Reading an antibody interface with a DUF4406 protein, one edit at a time

The target is a DUF4406 domain-containing protein, or possibly one domain of it. Its binding site is a patch of helices and loops carrying acidic, basic and nonpolar side chains.

Target sequence: MKKAMLSQPMAGKTDEEIVATREKAIKVLEEKGYEVVNTLFTDEWYSTDAMKERGVVQIPLCFLAKSLENMSLCHAAYFCKGWENARGCKIEHDAAVAYGLDIIYEEA

The binder is an antibody Fv, with its heavy and light chains each numbered sequentially.

Starting design: VH: QVQLVQSGAEVKKPGSSVKVSCKASGYTFTEYYISWVRQAPGQGLEWIGGINPYDGDTNYNAKFQGRVTITVDKSTTTAYMELSSLRSEDTAVYFCARVEGDGGFIESIVWGQGTTVTVSS VL: DIQMTQSPSSLSASVGDRVTITCKASQSIKEYLAWYQQKPGKAPKFLIYAGIPDTSGVPDRFSGSGSGTDFTLTISSLQPEDFATYFCQQLRKRPFTFGQGTKLEIK

All structures and outcomes here are computed predictions, and none comes from an assay. Each round makes an edit to the reference, the best design so far, and compares the result with it.

1. Q: Does heavy N52→I give better affinity than the starting design has? A: Yes, predicted affinity is better, and this variant becomes the reference. In CDR-H2, the asparagine hydrogen-bonds to target N85, whereas the isoleucine rests against target K13. The pose shifts too: heavy T30 and E31 take up contact with target N85, and heavy Y54 moves from target E84 to G82, while some packing against target K90 and D15 is lost. The benefit may come from this resettling as much as from the new side chain.

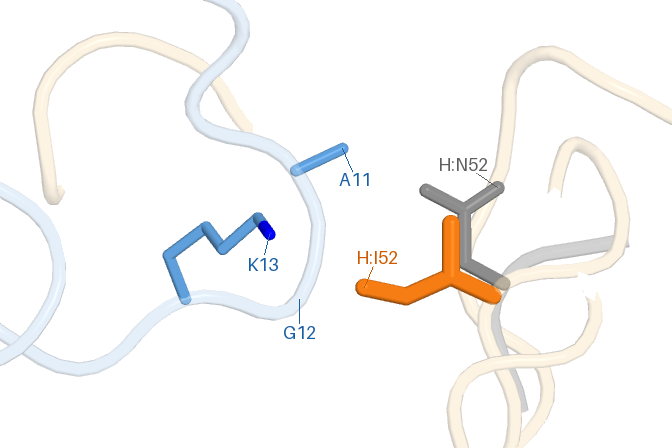
Heavy N52→I near target A11, G12 and K13, with the old binder laid onto the new pose, the old side chain gray, the new one orange and target residues blue. Each close-up shows one of several predicted models, with close polar atoms joined by dashes; the description keeps to bonds found in a majority of the models.

2. Q: Should I expect heavy I52→V to leave binding intact, or change it? A: Predicted binding is about the same, and the reference stays. Valine, a carbon shorter, only grazes target A11 and K13. Isoleucine's closer fit against that lysine therefore seems to add little.

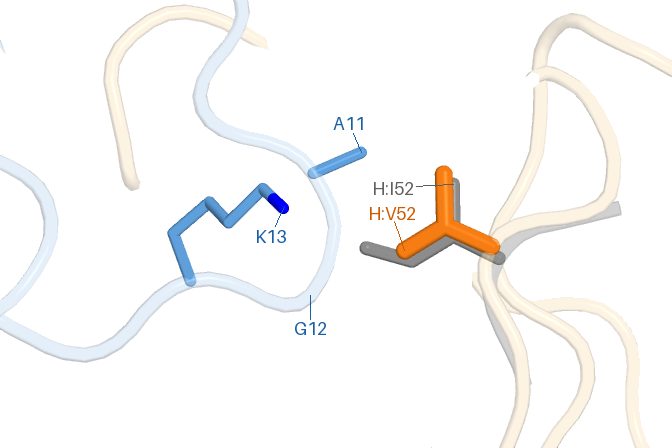
Heavy I52→V beside target A11, G12 and K13.

3. Q: How does light R92→S change binding? A: It erodes predicted binding severely and is dropped. In the reference, this CDR-L3 arginine merely brushes target T14, yet the serine variant has no reliable placement on the target. So slight a contact does not explain the loss.

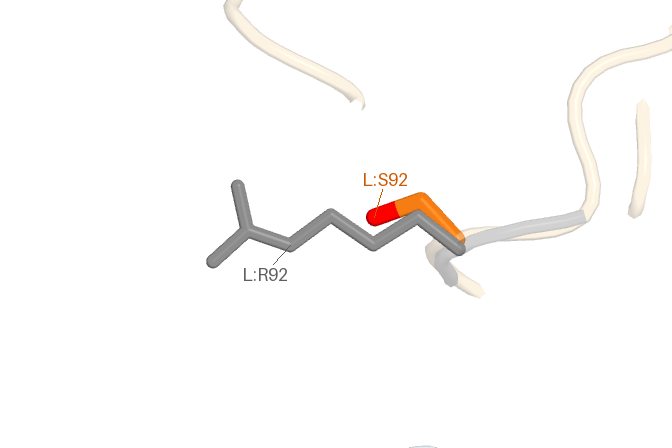
Light R92→S, with the variant laid onto the earlier pose and no target residue close enough to draw.

4. Q: Should I prioritize heavy E107→A when choosing binders to make? A: No, predicted binding falls sharply. The CDR-H3 glutamate lies against target P60 and forms a salt bridge with target R87. Alanine has neither the reach nor the charge for this, which may be why no convincing complex emerges.

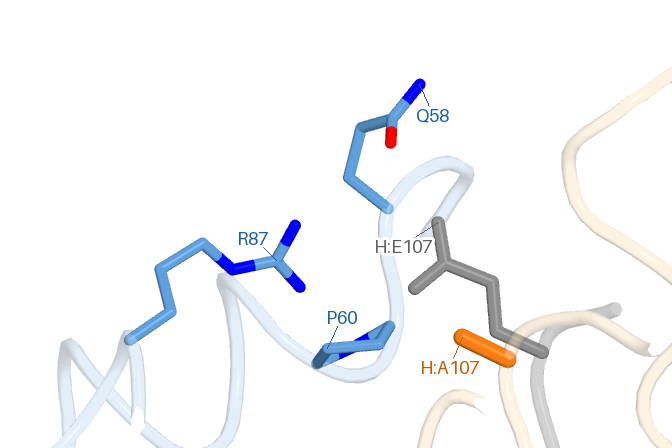
Heavy E107→A with target Q58, P60 and R87.

5. Q: If the reference acquires light R94→A, which way does binding move? A: Far downward, in the prediction. This CDR-L3 arginine hydrogen-bonds to the backbone of target G12, leans on target T14 and pairs with target E17. A methyl group cannot supply those polar interactions, and the variant's pose is uncertain.

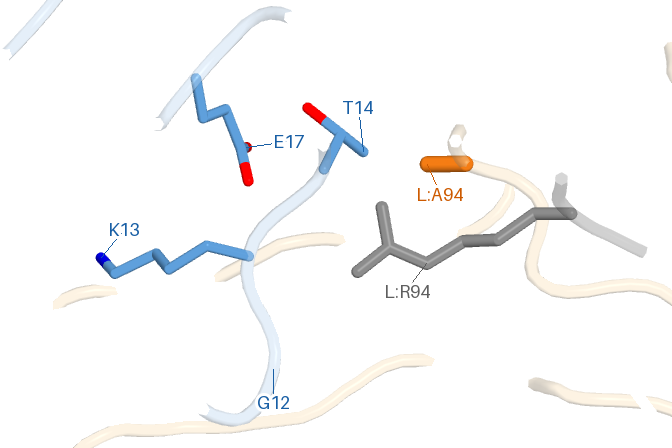
Light R94→A with target G12, K13, T14 and E17.

6. Q: Does heavy T30→S give better affinity than the reference has? A: No, modelled affinity is poorer. Both threonine and serine hydrogen-bond to target N85 from this CDR-H1 position. Serine lacks a methyl group, but the contacts do not show why that matters.

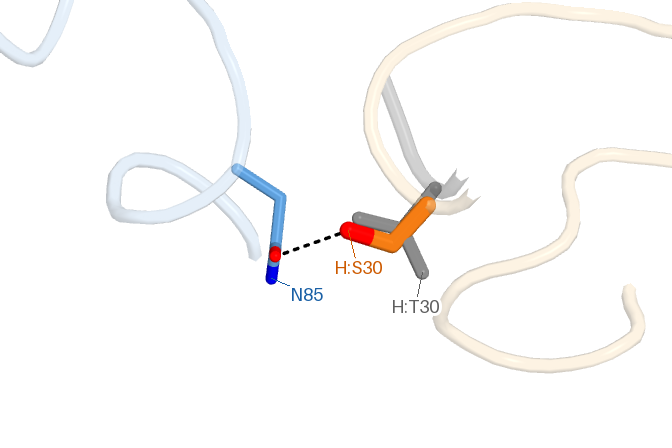
Heavy T30→S beside target N85.

7. Q: Should I expect heavy Y54→H to preserve binding, or change it? A: Expect a large change for the worse. The CDR-H2 tyrosine sits against target G82 and N85, while the histidine variant cannot be placed with confidence. The smaller, more polar ring may cover this loop poorly.

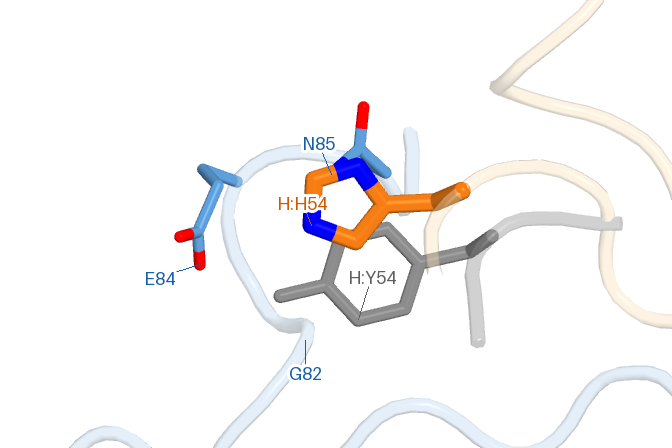
Heavy Y54→H with target G82, E84 and N85.

8. Q: What does light Y32→R do to binding? A: It boosts predicted binding and is carried into the reference. The CDR-L1 tyrosine simply rests against target D15, whereas arginine forms a salt bridge with it. Light R92 also gains a bridge to that aspartate, though light F96 loses its contact with target T14. Positive charge appears to suit this acidic stretch.

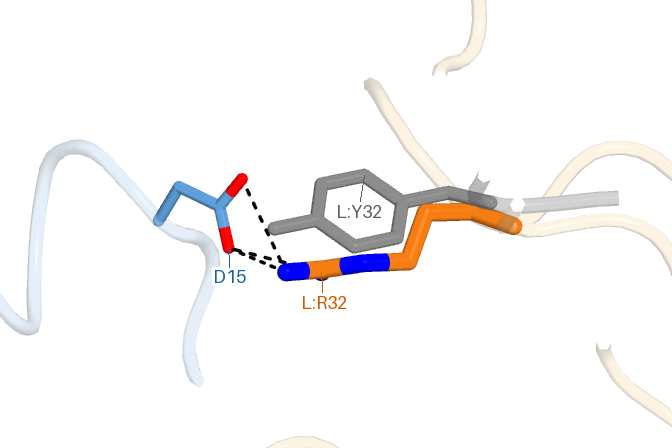
Light Y32→R beside target D15.

9. Q: Does light R94→L deserve priority among binders to make? A: No, computed binding falls steeply. Leucine keeps the contact with target T14 but gives up the hydrogen bond to target G12 and the bridge to target E17. Elsewhere, heavy D102 loses its bond to the backbone of target G88, and light R92 loses a bridge to target E16. Nonpolar bulk alone seems insufficient here.

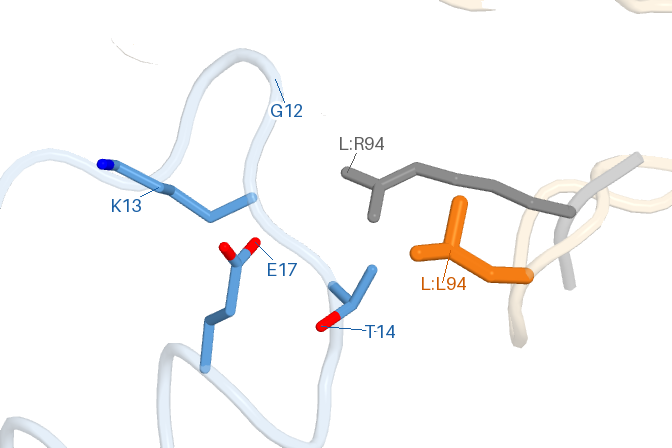
Light R94→L with target G12, K13, T14 and E17.

10. Q: Suppose the reference acquires heavy G103→Y: where does binding go? A: Strongly upward, as modelled, and this variant becomes the reference. The CDR-H3 glycine hardly reaches target M10 and F63. Tyrosine settles among target P60, F63, L64, G88 and E92, and hydrogen-bonds to that glutamate. The likely reason for the gain is that its ring fills a largely nonpolar space between helices while its hydroxyl finds a polar partner.

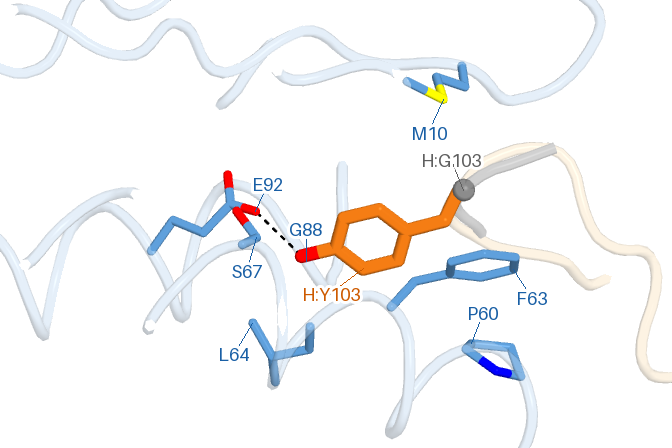
Heavy G103→Y among target M10, P60, F63, L64, S67, G88 and E92.

11. Q: Does heavy Y103→H improve on the reference's affinity? A: No, predicted affinity is poorer, so tyrosine stays. Histidine retains the hydrogen bond to target E92 and still meets target F63, L64 and G88, but no longer packs against target P60 or E92. This suggests that filling the space matters in addition to the hydrogen bond.

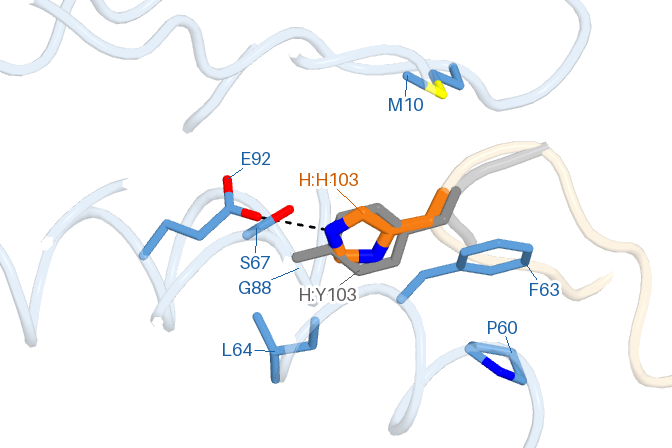
Heavy Y103→H among target P60, F63, L64, G88 and E92.

12. Q: Should I expect heavy E107→Y to leave binding as it is? A: No, predicted binding becomes much worse. Tyrosine still lies against target P60, but a hydrogen bond replaces the salt bridge to target R87. Heavy D102 loses its own bridge to that arginine, and heavy D102 and Y103 both lose packing with target P60. A new contact between heavy F105 and target F63 does not compensate. Together with round 4, this points to a need for negative charge.

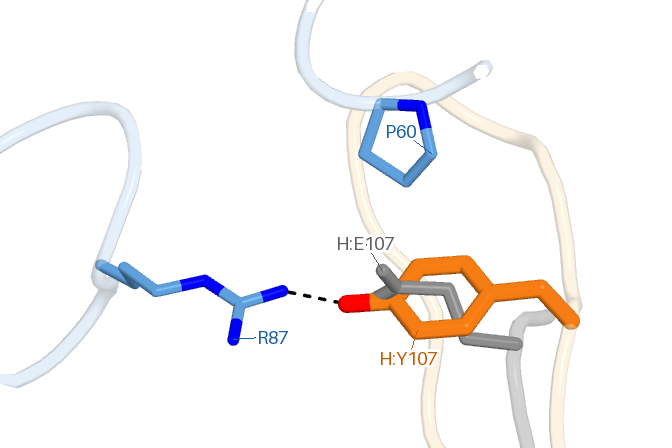
Heavy E107→Y with target P60 and R87.

13. Q: How does light R94→N affect binding? A: It erodes predicted binding. Asparagine makes no lasting contact where arginine engages target G12, T14 and E17. Heavy D57 now sits near the like-charged target E17, and light R92 loses its bridge to target E16, although light A50 gains packing with target T48. A short, neutral polar group apparently cannot replace arginine's reach and charge.

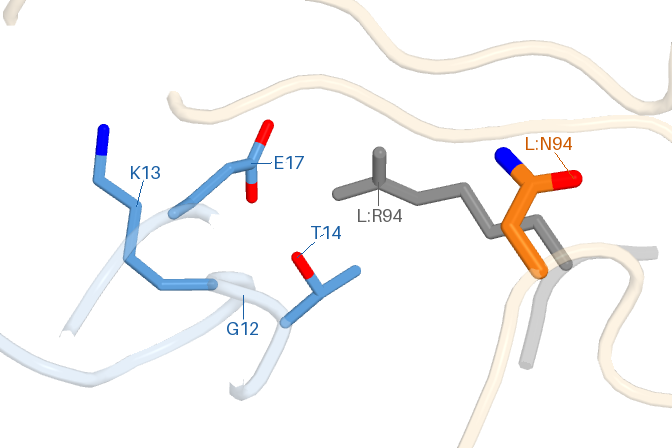
Light R94→N with target G12, K13, T14 and E17.

14. Q: Should I prioritize light R92→L? A: There is no particular reason to, since predicted binding is about unchanged, and the reference stays. The arginine's salt bridge to target E16 gives way to glancing contact with target T14 and D15, so that bridge looks dispensable. Serine fares much worse in round 3, but on a different reference, and the contacts do not account for the difference.

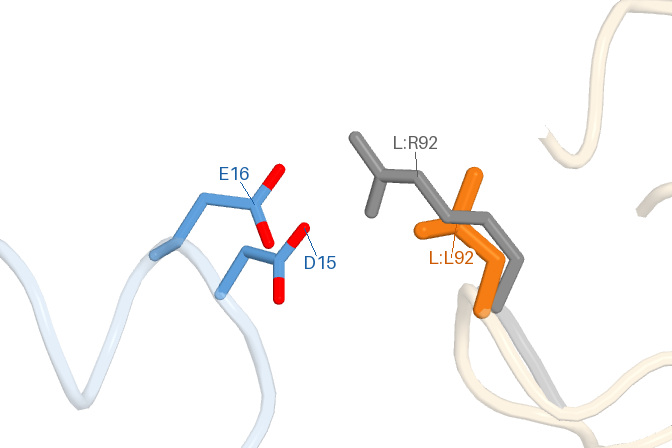
Light R92→L near target D15 and E16.

15. Q: If the reference takes on heavy Y54→K, which direction does binding move? A: Downward, the prediction says. Lysine keeps contact with target N85 but not target G82. Heavy T30 and E31 also lose their contacts with target N85, and heavy I52 comes away from target G12. Tyrosine's broad ring may help seat these neighbours.

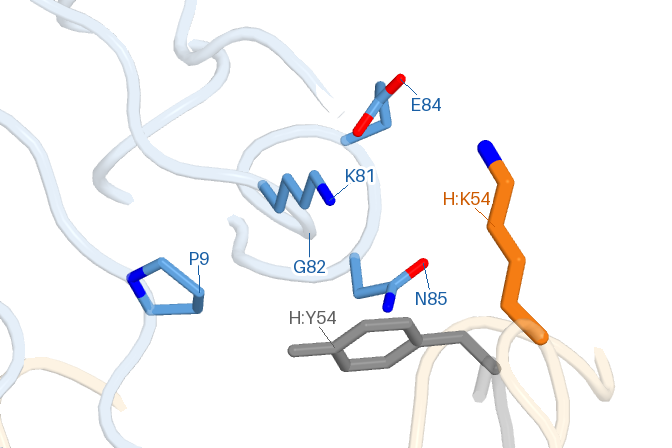
Heavy Y54→K with target P9, K81, G82, E84 and N85.

The best design overall is the reference from round 10, which carries heavy N52→I, light Y32→R and heavy G103→Y. Its predicted binding is far better than the starting design's, and its interface is modelled with confidence.

Final design: VH: QVQLVQSGAEVKKPGSSVKVSCKASGYTFTEYYISWVRQAPGQGLEWIGGIIPYDGDTNYNAKFQGRVTITVDKSTTTAYMELSSLRSEDTAVYFCARVEGDYGFIESIVWGQGTTVTVSS VL: DIQMTQSPSSLSASVGDRVTITCKASQSIKERLAWYQQKPGKAPKFLIYAGIPDTSGVPDRFSGSGSGTDFTLTISSLQPEDFATYFCQQLRKRPFTFGQGTKLEIK

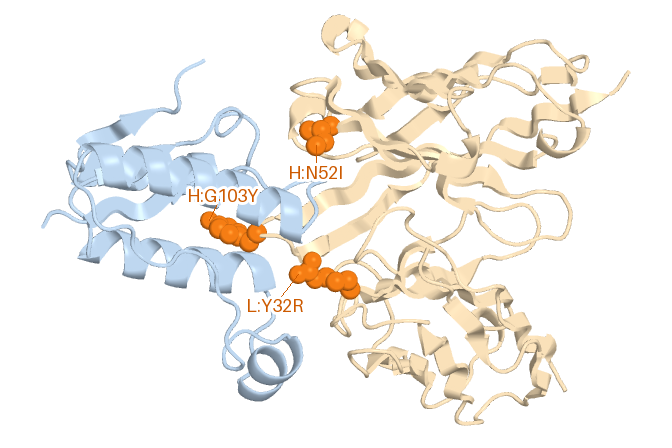
The whole final complex, with the target pale blue, the binder pale orange and side chains that differ from the start as orange spheres.

For this target, the predictions favor a large aromatic side chain surrounded by well-matched charges. Tyrosine at heavy 103 fits against target P60, F63 and L64 and bonds to target E92. Glutamate at heavy 107 answers target R87, while arginines at light 32 and 94 answer target D15 and E17. Heavy 52 does well with isoleucine or valine, and the loop around target N85 is best served by tyrosine at heavy 54 and threonine at heavy 30. Light 92 accepts arginine or leucine.

The predictions argue against removing the charge at heavy 107 or light 94, shrinking heavy 103, putting histidine or lysine at heavy 54, and using serine at heavy 30 or light 92.